# Nanobody variants against a Rhizobium DUF4279 protein

The target was a DUF4279 domain-containing protein from Rhizobium.

Target sequence: MTKSEKTGSVSIYFHGANLDPENVTRFLGVKPDAHWKAGAERSLANSATARARTGMWTLSISLMTYNVSEALAKLVDALGNNFPDILSLPGIESGYVDIFVCISRDQSDAGYTLRLSNADISSISAAGLDVQVTVSVDED

Starting nanobody: EVQLVESGGGLVQPGRSLTLSCAASGFFVHNYIMGWYRQAPGKQRELVAAIFDEGTDYADSVKGRFTISRDNAKNSIYLQMNSLRPEDTALYYCAAEDIKTGEVYWGQGTQVTVSS

Modelled complex:
């Protein structure tokens, strides 16, 4: 289990009250893992409905197979050549890259290094987006 | 194995506060739509609050009184319940929905009773 002792995801999120997921998908040329428009009803177990306050579009690369550097590179590649212009697309108010990593106590004690390439940083910066990193330590 | 474990329920007087906790294992709350539901005797289970990414949603009956939050480092969600009323009496459940598959997992529930 040594390879999978750190898990998580590298994701992109876009939000906006008028976000149209089909326009985002068409603009980027890649299908999202999940999306909805503002006001969309969300049902859990067919018993109740929640309504989304903003539209959302997200795509994720799992860390089960890839380290953070590899997953980020794959995410940026998938977002394509139009990604730096994404905030100009009508309906998008914000977005960010999310790096979520869960590591073991042993990995934490040994020190954990997270590397982001210059190329990927440049692409995200050109898009005008922040990167958020969350590291969770598994207590067992 | 996926588990959701609620805690923090109890008997309280009207106007008081409680904090419910839900600890998840077998998945990361960060990647799921997480929610609190409740079911009073003889009634349908209803959404209380949900959280995903940076967005939250609340049932109208609890808006302004209840707050859902998420702590990714502890793989947990919380429900802060202020200004409790007798009609908030119910069994409160934590639920998680996988956004890719739509599969939903439920906890066993924690009882909240608001009574003089």
């Amino acid at each position: 289990m040594t390879k999978s002792e750190k898990t998580g995801s590298v994701s992109i999120y876009f939000h906006g009250a008028n976000l149209d997921p089909e326009n985002v998908t068409r603009f980027l040329g890649v299908k999202p893992d999940a999306h909805w428009k503002a006001g969309a009803e969300r049902s859990l177990a067919n018993s109740a409905t929640a309504r989304a306050r903003t539209g959302m579009w997200t795509l994720s690369i799992s860390l089960m197979t890839y380290n953070v550097s590899e997953a980020l590179a794959k995410l940026v590649d998938a977002l394509g050549n139009n990604f730096p212009d994404i905030l100009s697309l009508p309906g998008i108010e914000s977005g960010y890259v999310d790096i979520f990593v869960c590591i073991s106590r042993d990995q934490s004690d040994a020190g954990y290094t997270l590397r982001l390439s210059n190329a990927d940083i440049s692409s995200i910066s050109a898009a005008g987006l922040d990167v958020q990193v969350t590291v969770s330590v598994d207590e067992d | 194995e996926v588990q959701l474990v609620e805690s923090g329920g109890g008997l309280v007087q009207p106007g008081r506060s409680l904090t419910l906790s839900c600890a998840a294992s077998g998945f990361f709350v960060h990647n799921y739509i997480m929610g609190w539901y409740r079911q009073a005797p003889g009634k349908q289970r209803e959404l209380v609050a949900a959280i995903f990414d940076e967005g939250t949603d609340y049932a109208d009956s609890v808006k302004g009184r209840f707050t859902i939050s998420r702590d990714n480092a502890k793989n947990s969600i919380y429900l802060q319940m202020n200004s409790l009323r007798p009609e908030d009496t119910a069994l409160y459940y934590c639920a998680a929905e996988d956004i890719k598959t739509g599969e939903v997992y439920w906890g066993q529930g924690t009882q909240v009773t608001v009574s003089s």

The site covered target strands bearing aromatic residues (Tyr13, Trp36, Tyr96, Phe100) and polar ones (Asp33, Asp98, Gln132), plus a mostly loop segment from Arg42 to Arg53. Numbering is sequential along each chain and follows no antibody scheme. All structures and outcomes came from computation, and none was measured experimentally. Each variant was compared with the working design, initially the starting nanobody.

## Ile33 to Arg

Changing Ile33 to Arg in CDR1 left the ranking about the same. Isoleucine had rested against target Trp36 and Arg42, whereas arginine put a positive charge near Arg42. Binder Glu97 and Trp106 also lost contact with target Leu44 and Ala45, respectively. The contacts did not explain this tolerance, and Ile33 was retained.

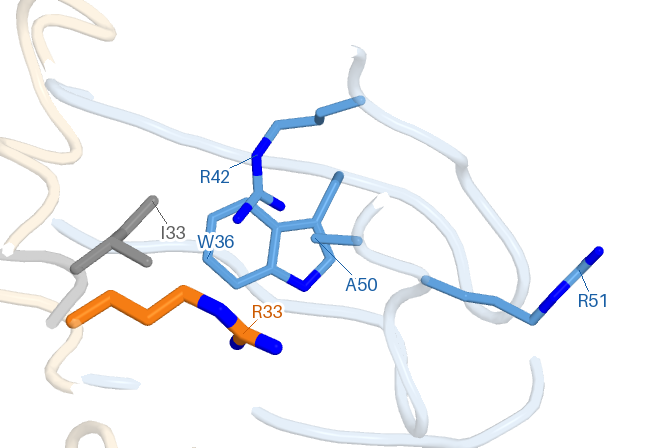
Ile33 to Arg near target Trp36 and Arg42, with the old side chain gray, the new one orange and target residues blue. Each close-up shows one of several predicted models, with close polar atoms joined by dashes; the text follows the consensus of the predictions, so the two can differ.

## Phe28 to Arg and Phe52 to Leu

The variant combining Phe28 to Arg and Phe52 to Leu ranked worse and was dropped. Phe28 in CDR1 had covered target Thr7, Gly8, Phe100 and Cys102, while Phe52 in CDR2 had met target Tyr13, Trp36 and Met56. No reliable pose emerged. Losing either ring could have spoiled packing on these largely nonpolar patches.

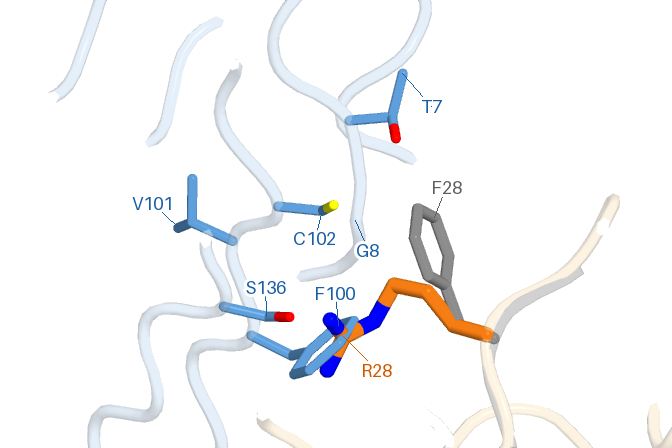
Phe28 to Arg, laid onto the earlier pose, near target Thr7, Phe100 and Cys102.

## His30 to Lys and Asn31 to Pro

With His30 to Lys and Asn31 to Pro, the nanobody ranked worse. His30 had hydrogen-bonded to target Asp98 and leaned on Phe100, while Asn31 had only grazed target Ser9. The variant could not be placed with confidence and was set aside. Lysine may have fitted poorly, or proline may have distorted CDR1.

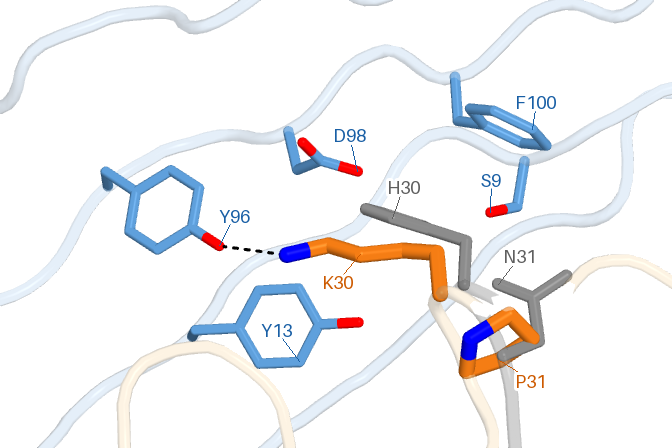
His30 to Lys and Asn31 to Pro beside target Ser9, Asp98 and Phe100.

## Thr56 to Gln and Lys100 to Asn

Thr56 to Gln together with Lys100 to Asn ranked worse, and neither was kept. Thr56 in CDR2 had scarcely reached target Arg53, but Lys100 in CDR3 had formed a salt bridge with target Asp33. Neutral asparagine could not preserve that charge pairing, though the uncertain pose and the second substitution left the cause open.

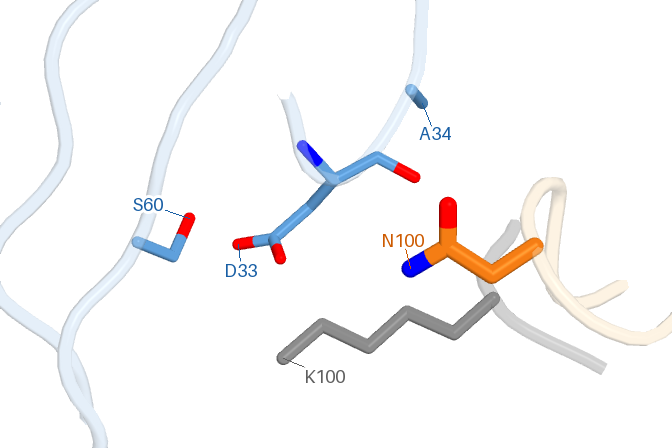
Lys100 to Asn near target Asp33, Ala34 and Ser60.

## Asp57 to Gln

Asp57 to Gln in CDR2 ranked about level with the working design and was not adopted. A hydrogen bond to the backbone of target Arg51 gave way to packing against Arg42, Ala50, Arg51 and Ala52, while binder Tyr37 lost target Ala48. The gains and losses may have roughly cancelled.

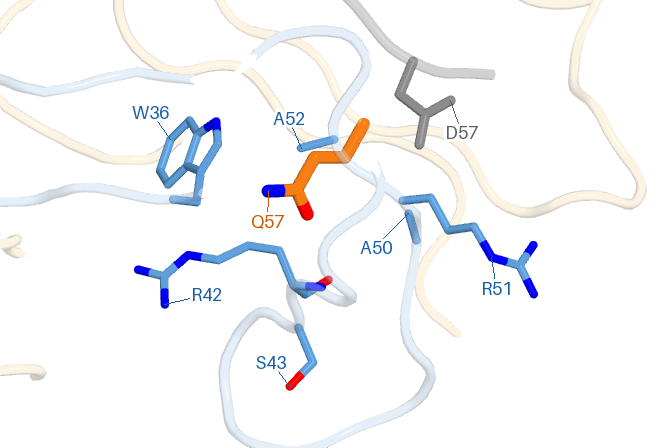
Asp57 to Gln among target Arg42, Ala50, Arg51 and Ala52.

## Ile33 to Asp

The ranking hardly moved with Ile33 to Asp, so isoleucine stayed. Aspartate replaced packing against target Trp36 and Arg42 with a salt bridge to Arg42. Binder Glu54 also paired with that arginine, but Glu97 stopped doing so. Binder Phe52 traded target Trp36 for Arg42, and Tyr37 gained a hydrogen bond to the target Leu44 backbone. The new charge apparently redistributed interactions without a net benefit.

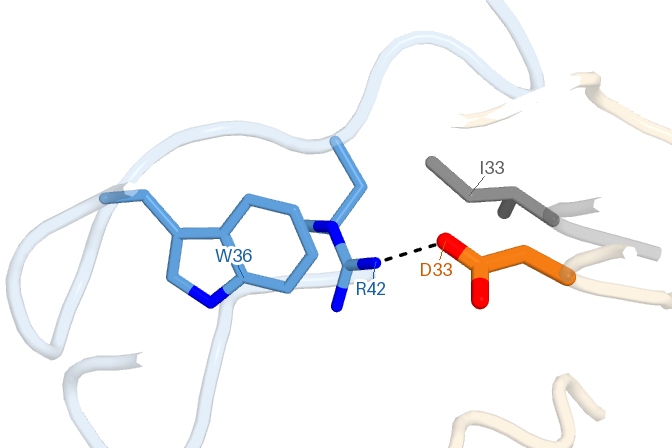
Ile33 to Asp beside target Trp36 and Arg42.

## Asn31 to Leu and Ile33 to Lys

Pairing Asn31 to Leu with Ile33 to Lys gave a variant that ranked worse and was discarded. Asn31 had lightly touched target Ser9 and Ile33 had met target Trp36 and Arg42, but their replacements could not be reliably located. Repulsion from Arg42 was an incomplete explanation, since arginine had been tolerated at binder position 33.

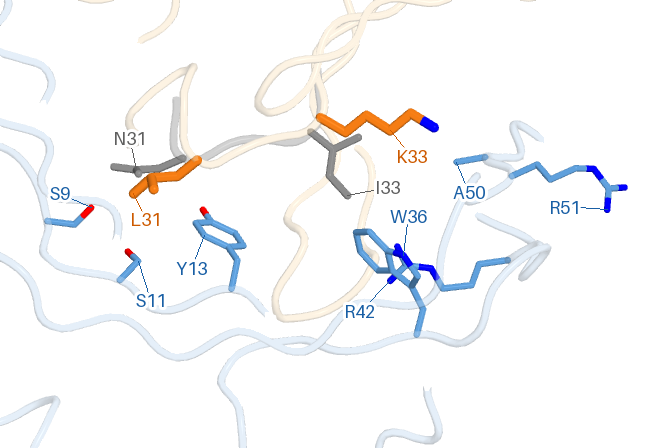
Asn31 to Leu and Ile33 to Lys near target Ser9, Trp36 and Arg42.

## Phe28 to Thr

On its own, Phe28 to Thr ranked worse. The contacts with target Thr7, Gly8, Phe100 and Cys102 gave way to an uncertain pose. Small, polar threonine probably could not cover the surface that the ring had spanned. This single substitution pointed to a role for Phe28 itself, which was retained.

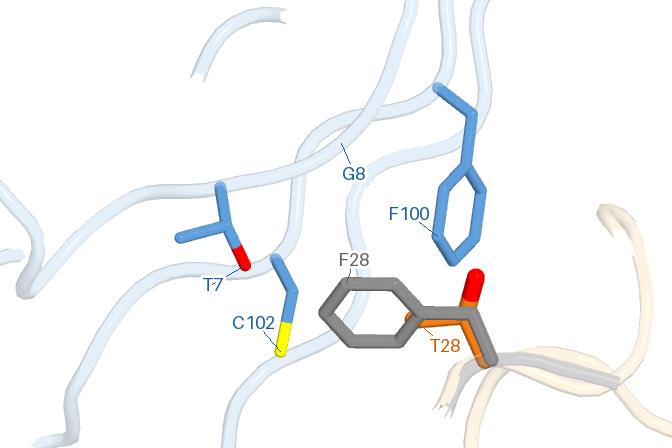
Phe28 to Thr, laid onto the earlier pose, with target Thr7, Gly8, Phe100 and Cys102.

## Ile33 to Ser and Phe52 to Gln

Ile33 to Ser with Phe52 to Gln ranked worse and went no further. Both original side chains had touched target Trp36, with Phe52 also reaching Tyr13 and Met56. The variant lacked a dependable pose. Two smaller, polar replacements plausibly removed hydrophobic cover around the tryptophan, but their effects could not be separated.

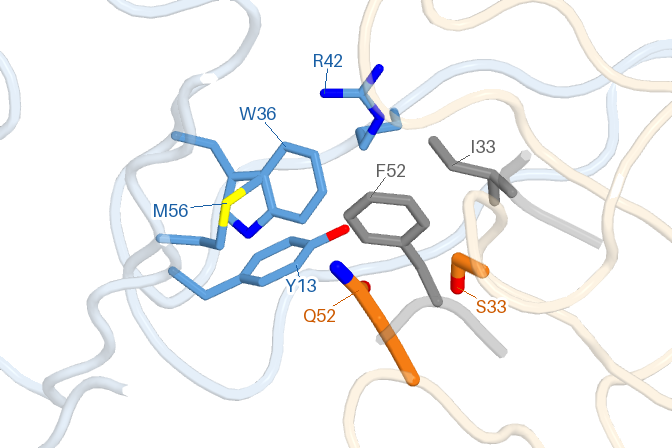
Ile33 to Ser and Phe52 to Gln near target Tyr13, Trp36, Arg42 and Met56.

## His30 to Ala

Trimming His30 to Ala made the design rank worse, so histidine remained. A methyl group could neither hydrogen-bond to target Asp98 nor offer a ring to target Phe100. No trustworthy pose was obtained, and either loss could have mattered.

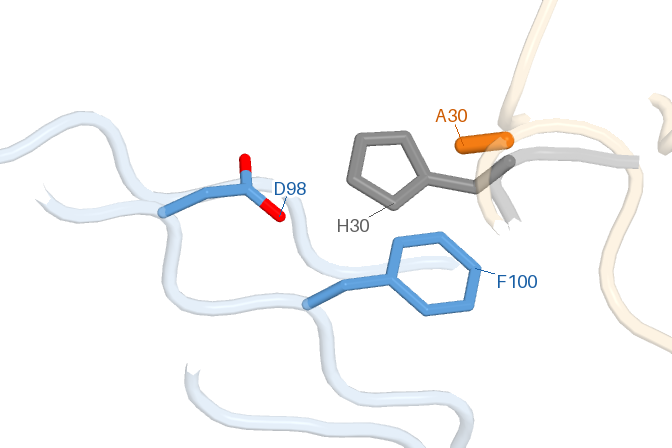
His30 to Ala, laid onto the earlier pose, beside target Asp98 and Phe100.

## Phe28 to Asn and Ile99 to Arg

The variant carrying Phe28 to Asn and Ile99 to Arg ranked worse and was not kept. It removed the ring beside target Phe100 and Cys102 and put a long, charged side chain where CDR3 had touched target Ala34. Its pose was unresolved. The result fitted a need for Phe28, although Arg99 could also have contributed.

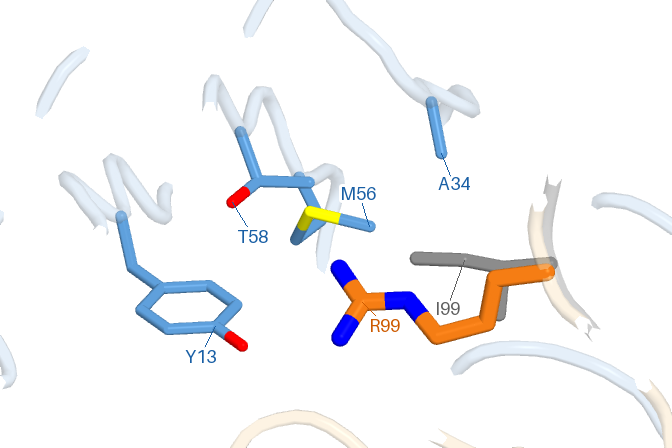
Ile99 to Arg, laid onto the earlier pose, near target Ala34, Met56 and Thr58.

## Asn31 to Thr and Lys100 to Glu

After Asn31 to Thr and Lys100 to Glu, the nanobody ranked worse, and both were dropped. Asn31 had made only marginal contact with target Ser9, whereas Lys100 had paired with target Asp33. Glutamate might have repelled that aspartate, but no convincing pose or single substitution confirmed this.

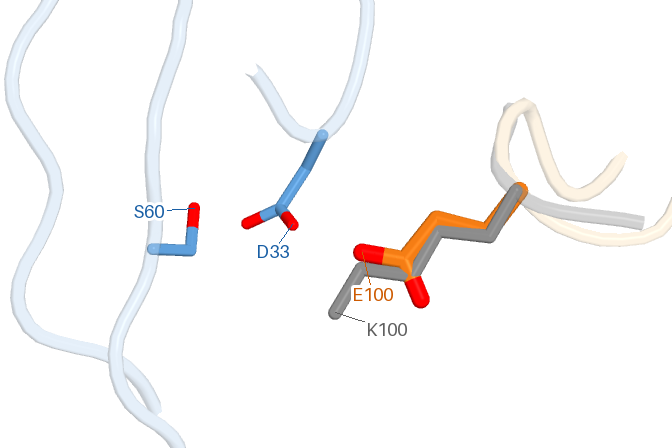
Lys100 to Glu beside target Asp33 and Ser60.

## Asp53 to Gln and Thr56 to Ala

The variant combining Asp53 to Gln and Thr56 to Ala ranked far better and became the working design. Asp53 had lain against target Tyr13, His15 and Tyr96, hydrogen-bonding to the last two. Gln53 instead bonded to both tyrosines and still rested on Tyr13. Its longer, neutral amide can donate and accept hydrogen bonds, which may have suited their hydroxyls.

Ala56, like threonine, only brushed target Arg53, but neighbouring binder Asp57 gained packing and a salt bridge with that arginine. Binder Lys100 lost its salt bridge to target Asp33, suggesting that this pairing was dispensable here. Neither CDR2 substitution could be credited alone.

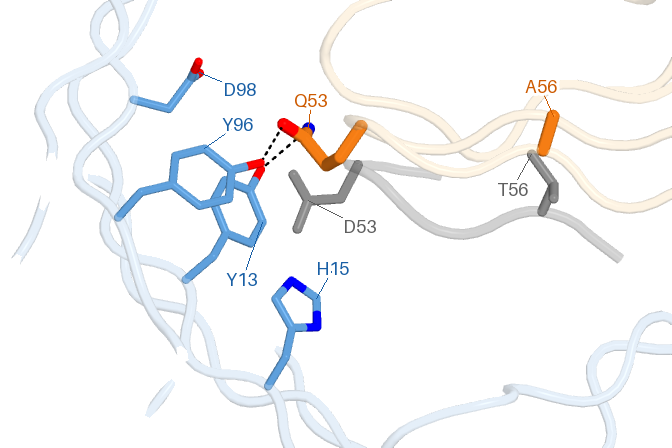
Asp53 to Gln and Thr56 to Ala with target Tyr13, His15 and Tyr96.

## Ile33 to Asp alongside Gln53 and Ala56

In this background, Ile33 to Asp ranked far worse and was rejected. Packing against target Trp36 was exchanged for a salt bridge to Arg42, and the pose shifted. Binder Tyr37 gained hydrogen bonds to target Ser47 and the Leu44 backbone, while Phe52 left target Tyr13 for Arg42. Binder His30 lost target Phe100, and binder Leu47 lost target Ala50. A previously neutral substitution thus seemed to cost packing across the interface.

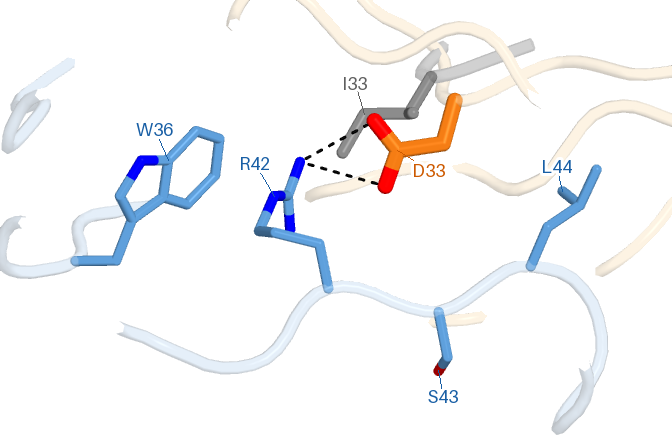
Ile33 to Asp near target Trp36, Arg42 and Leu44.

## Glu54 to Arg

Changing Glu54 to Arg in CDR2 ranked better, and the substitution joined the working design. Arginine kept a hydrogen bond to target Gln132 and added packing against Tyr96. Its long chain and flat guanidinium group suit aromatic surfaces, which may explain the gain, although the charge reversal could also have helped.

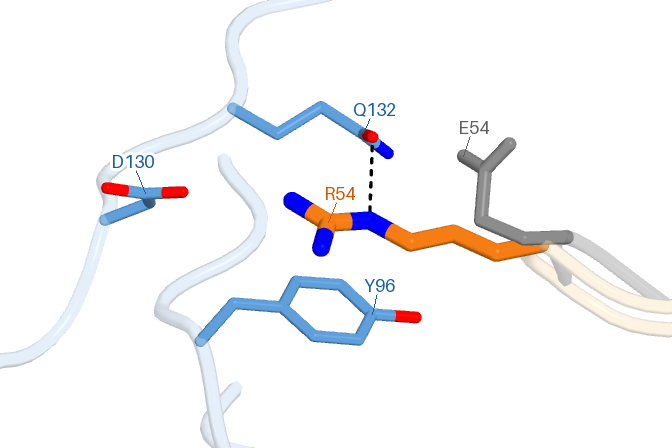
Glu54 to Arg beside target Tyr96, Asp130 and Gln132.

## His30 to Tyr and Phe52 to Trp

With His30 to Tyr and Phe52 to Trp, the design ranked far worse, and neither was carried forward. Tyr30 kept histidine's contacts with target Asp98, Phe100 and Thr134 and added a hydrogen bond to Gln132. Trp52 kept target Tyr13 and Trp36 and added Met56. However, binder Asn31 and Gln53 lost their hydrogen bonds to target Ser9 and Tyr96, respectively, and binder Asn72 lost target Phe100. One or both larger rings may have displaced their neighbours.

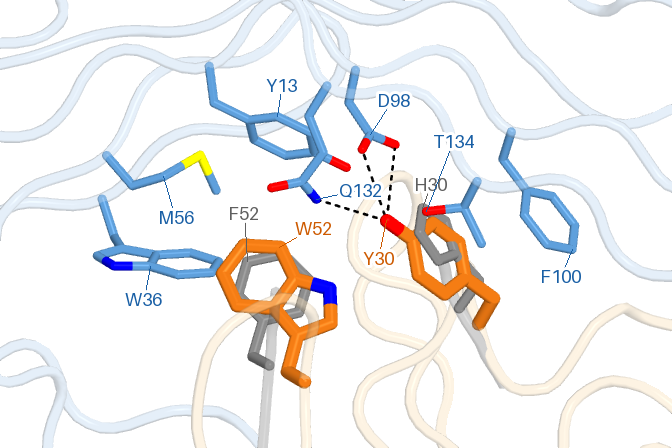
His30 to Tyr and Phe52 to Trp among target Tyr13, Trp36, Asp98, Phe100 and Gln132.

## The final design

The best design carried Asp53 to Gln, Thr56 to Ala and Glu54 to Arg. It ranked far better than the start, and its interface was predicted with moderate confidence.

Final sequence: EVQLVESGGGLVQPGRSLTLSCAASGFFVHNYIMGWYRQAPGKQRELVAAIFQRGADYADSVKGRFTISRDNAKNSIYLQMNSLRPEDTALYYCAAEDIKTGEVYWGQGTQVTVSS

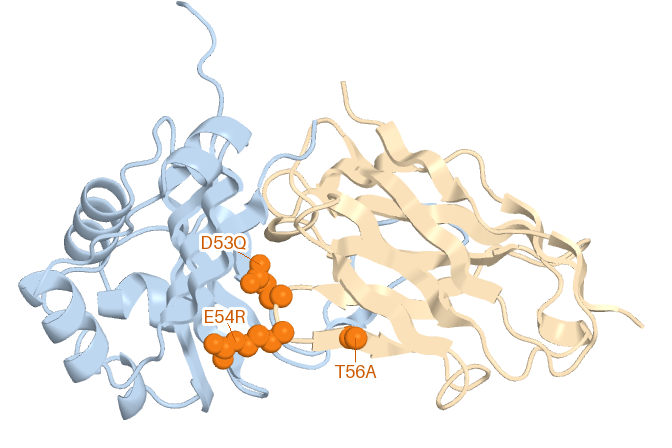
The whole final complex, with the target pale blue, the binder pale orange and side chains that differ from the start as orange spheres.

## What this target wants from a binder

In CDR1, the predictions favored an aromatic Phe28 against target Phe100 and Cys102, and His30 as a compact hydrogen-bonding ring at target Asp98. In CDR2, they favored Phe52 against target Tyr13 and Trp36, a Gln53 amide linking Tyr13 and Tyr96 together with a small Ala56, and a long Arg54 reaching target Tyr96 and Gln132. Evidence for binder positions 52, 53 and 56 came only from paired substitutions.

Around this core, the best model kept nonpolar binder Ile33 and Ile99 and paired acidic Asp57 and Glu97 with target Arg53 and Arg42, respectively. Framework Tyr37, Arg45, Leu47 and Trp106 lay along the target's Leu44 to Ala50 stretch.

The predictions argued against removing the rings at binder positions 28 and 30, or enlarging those at 30 and 52 together. They also discouraged charge at binder position 33, which was neutral at best, even when it formed a salt bridge.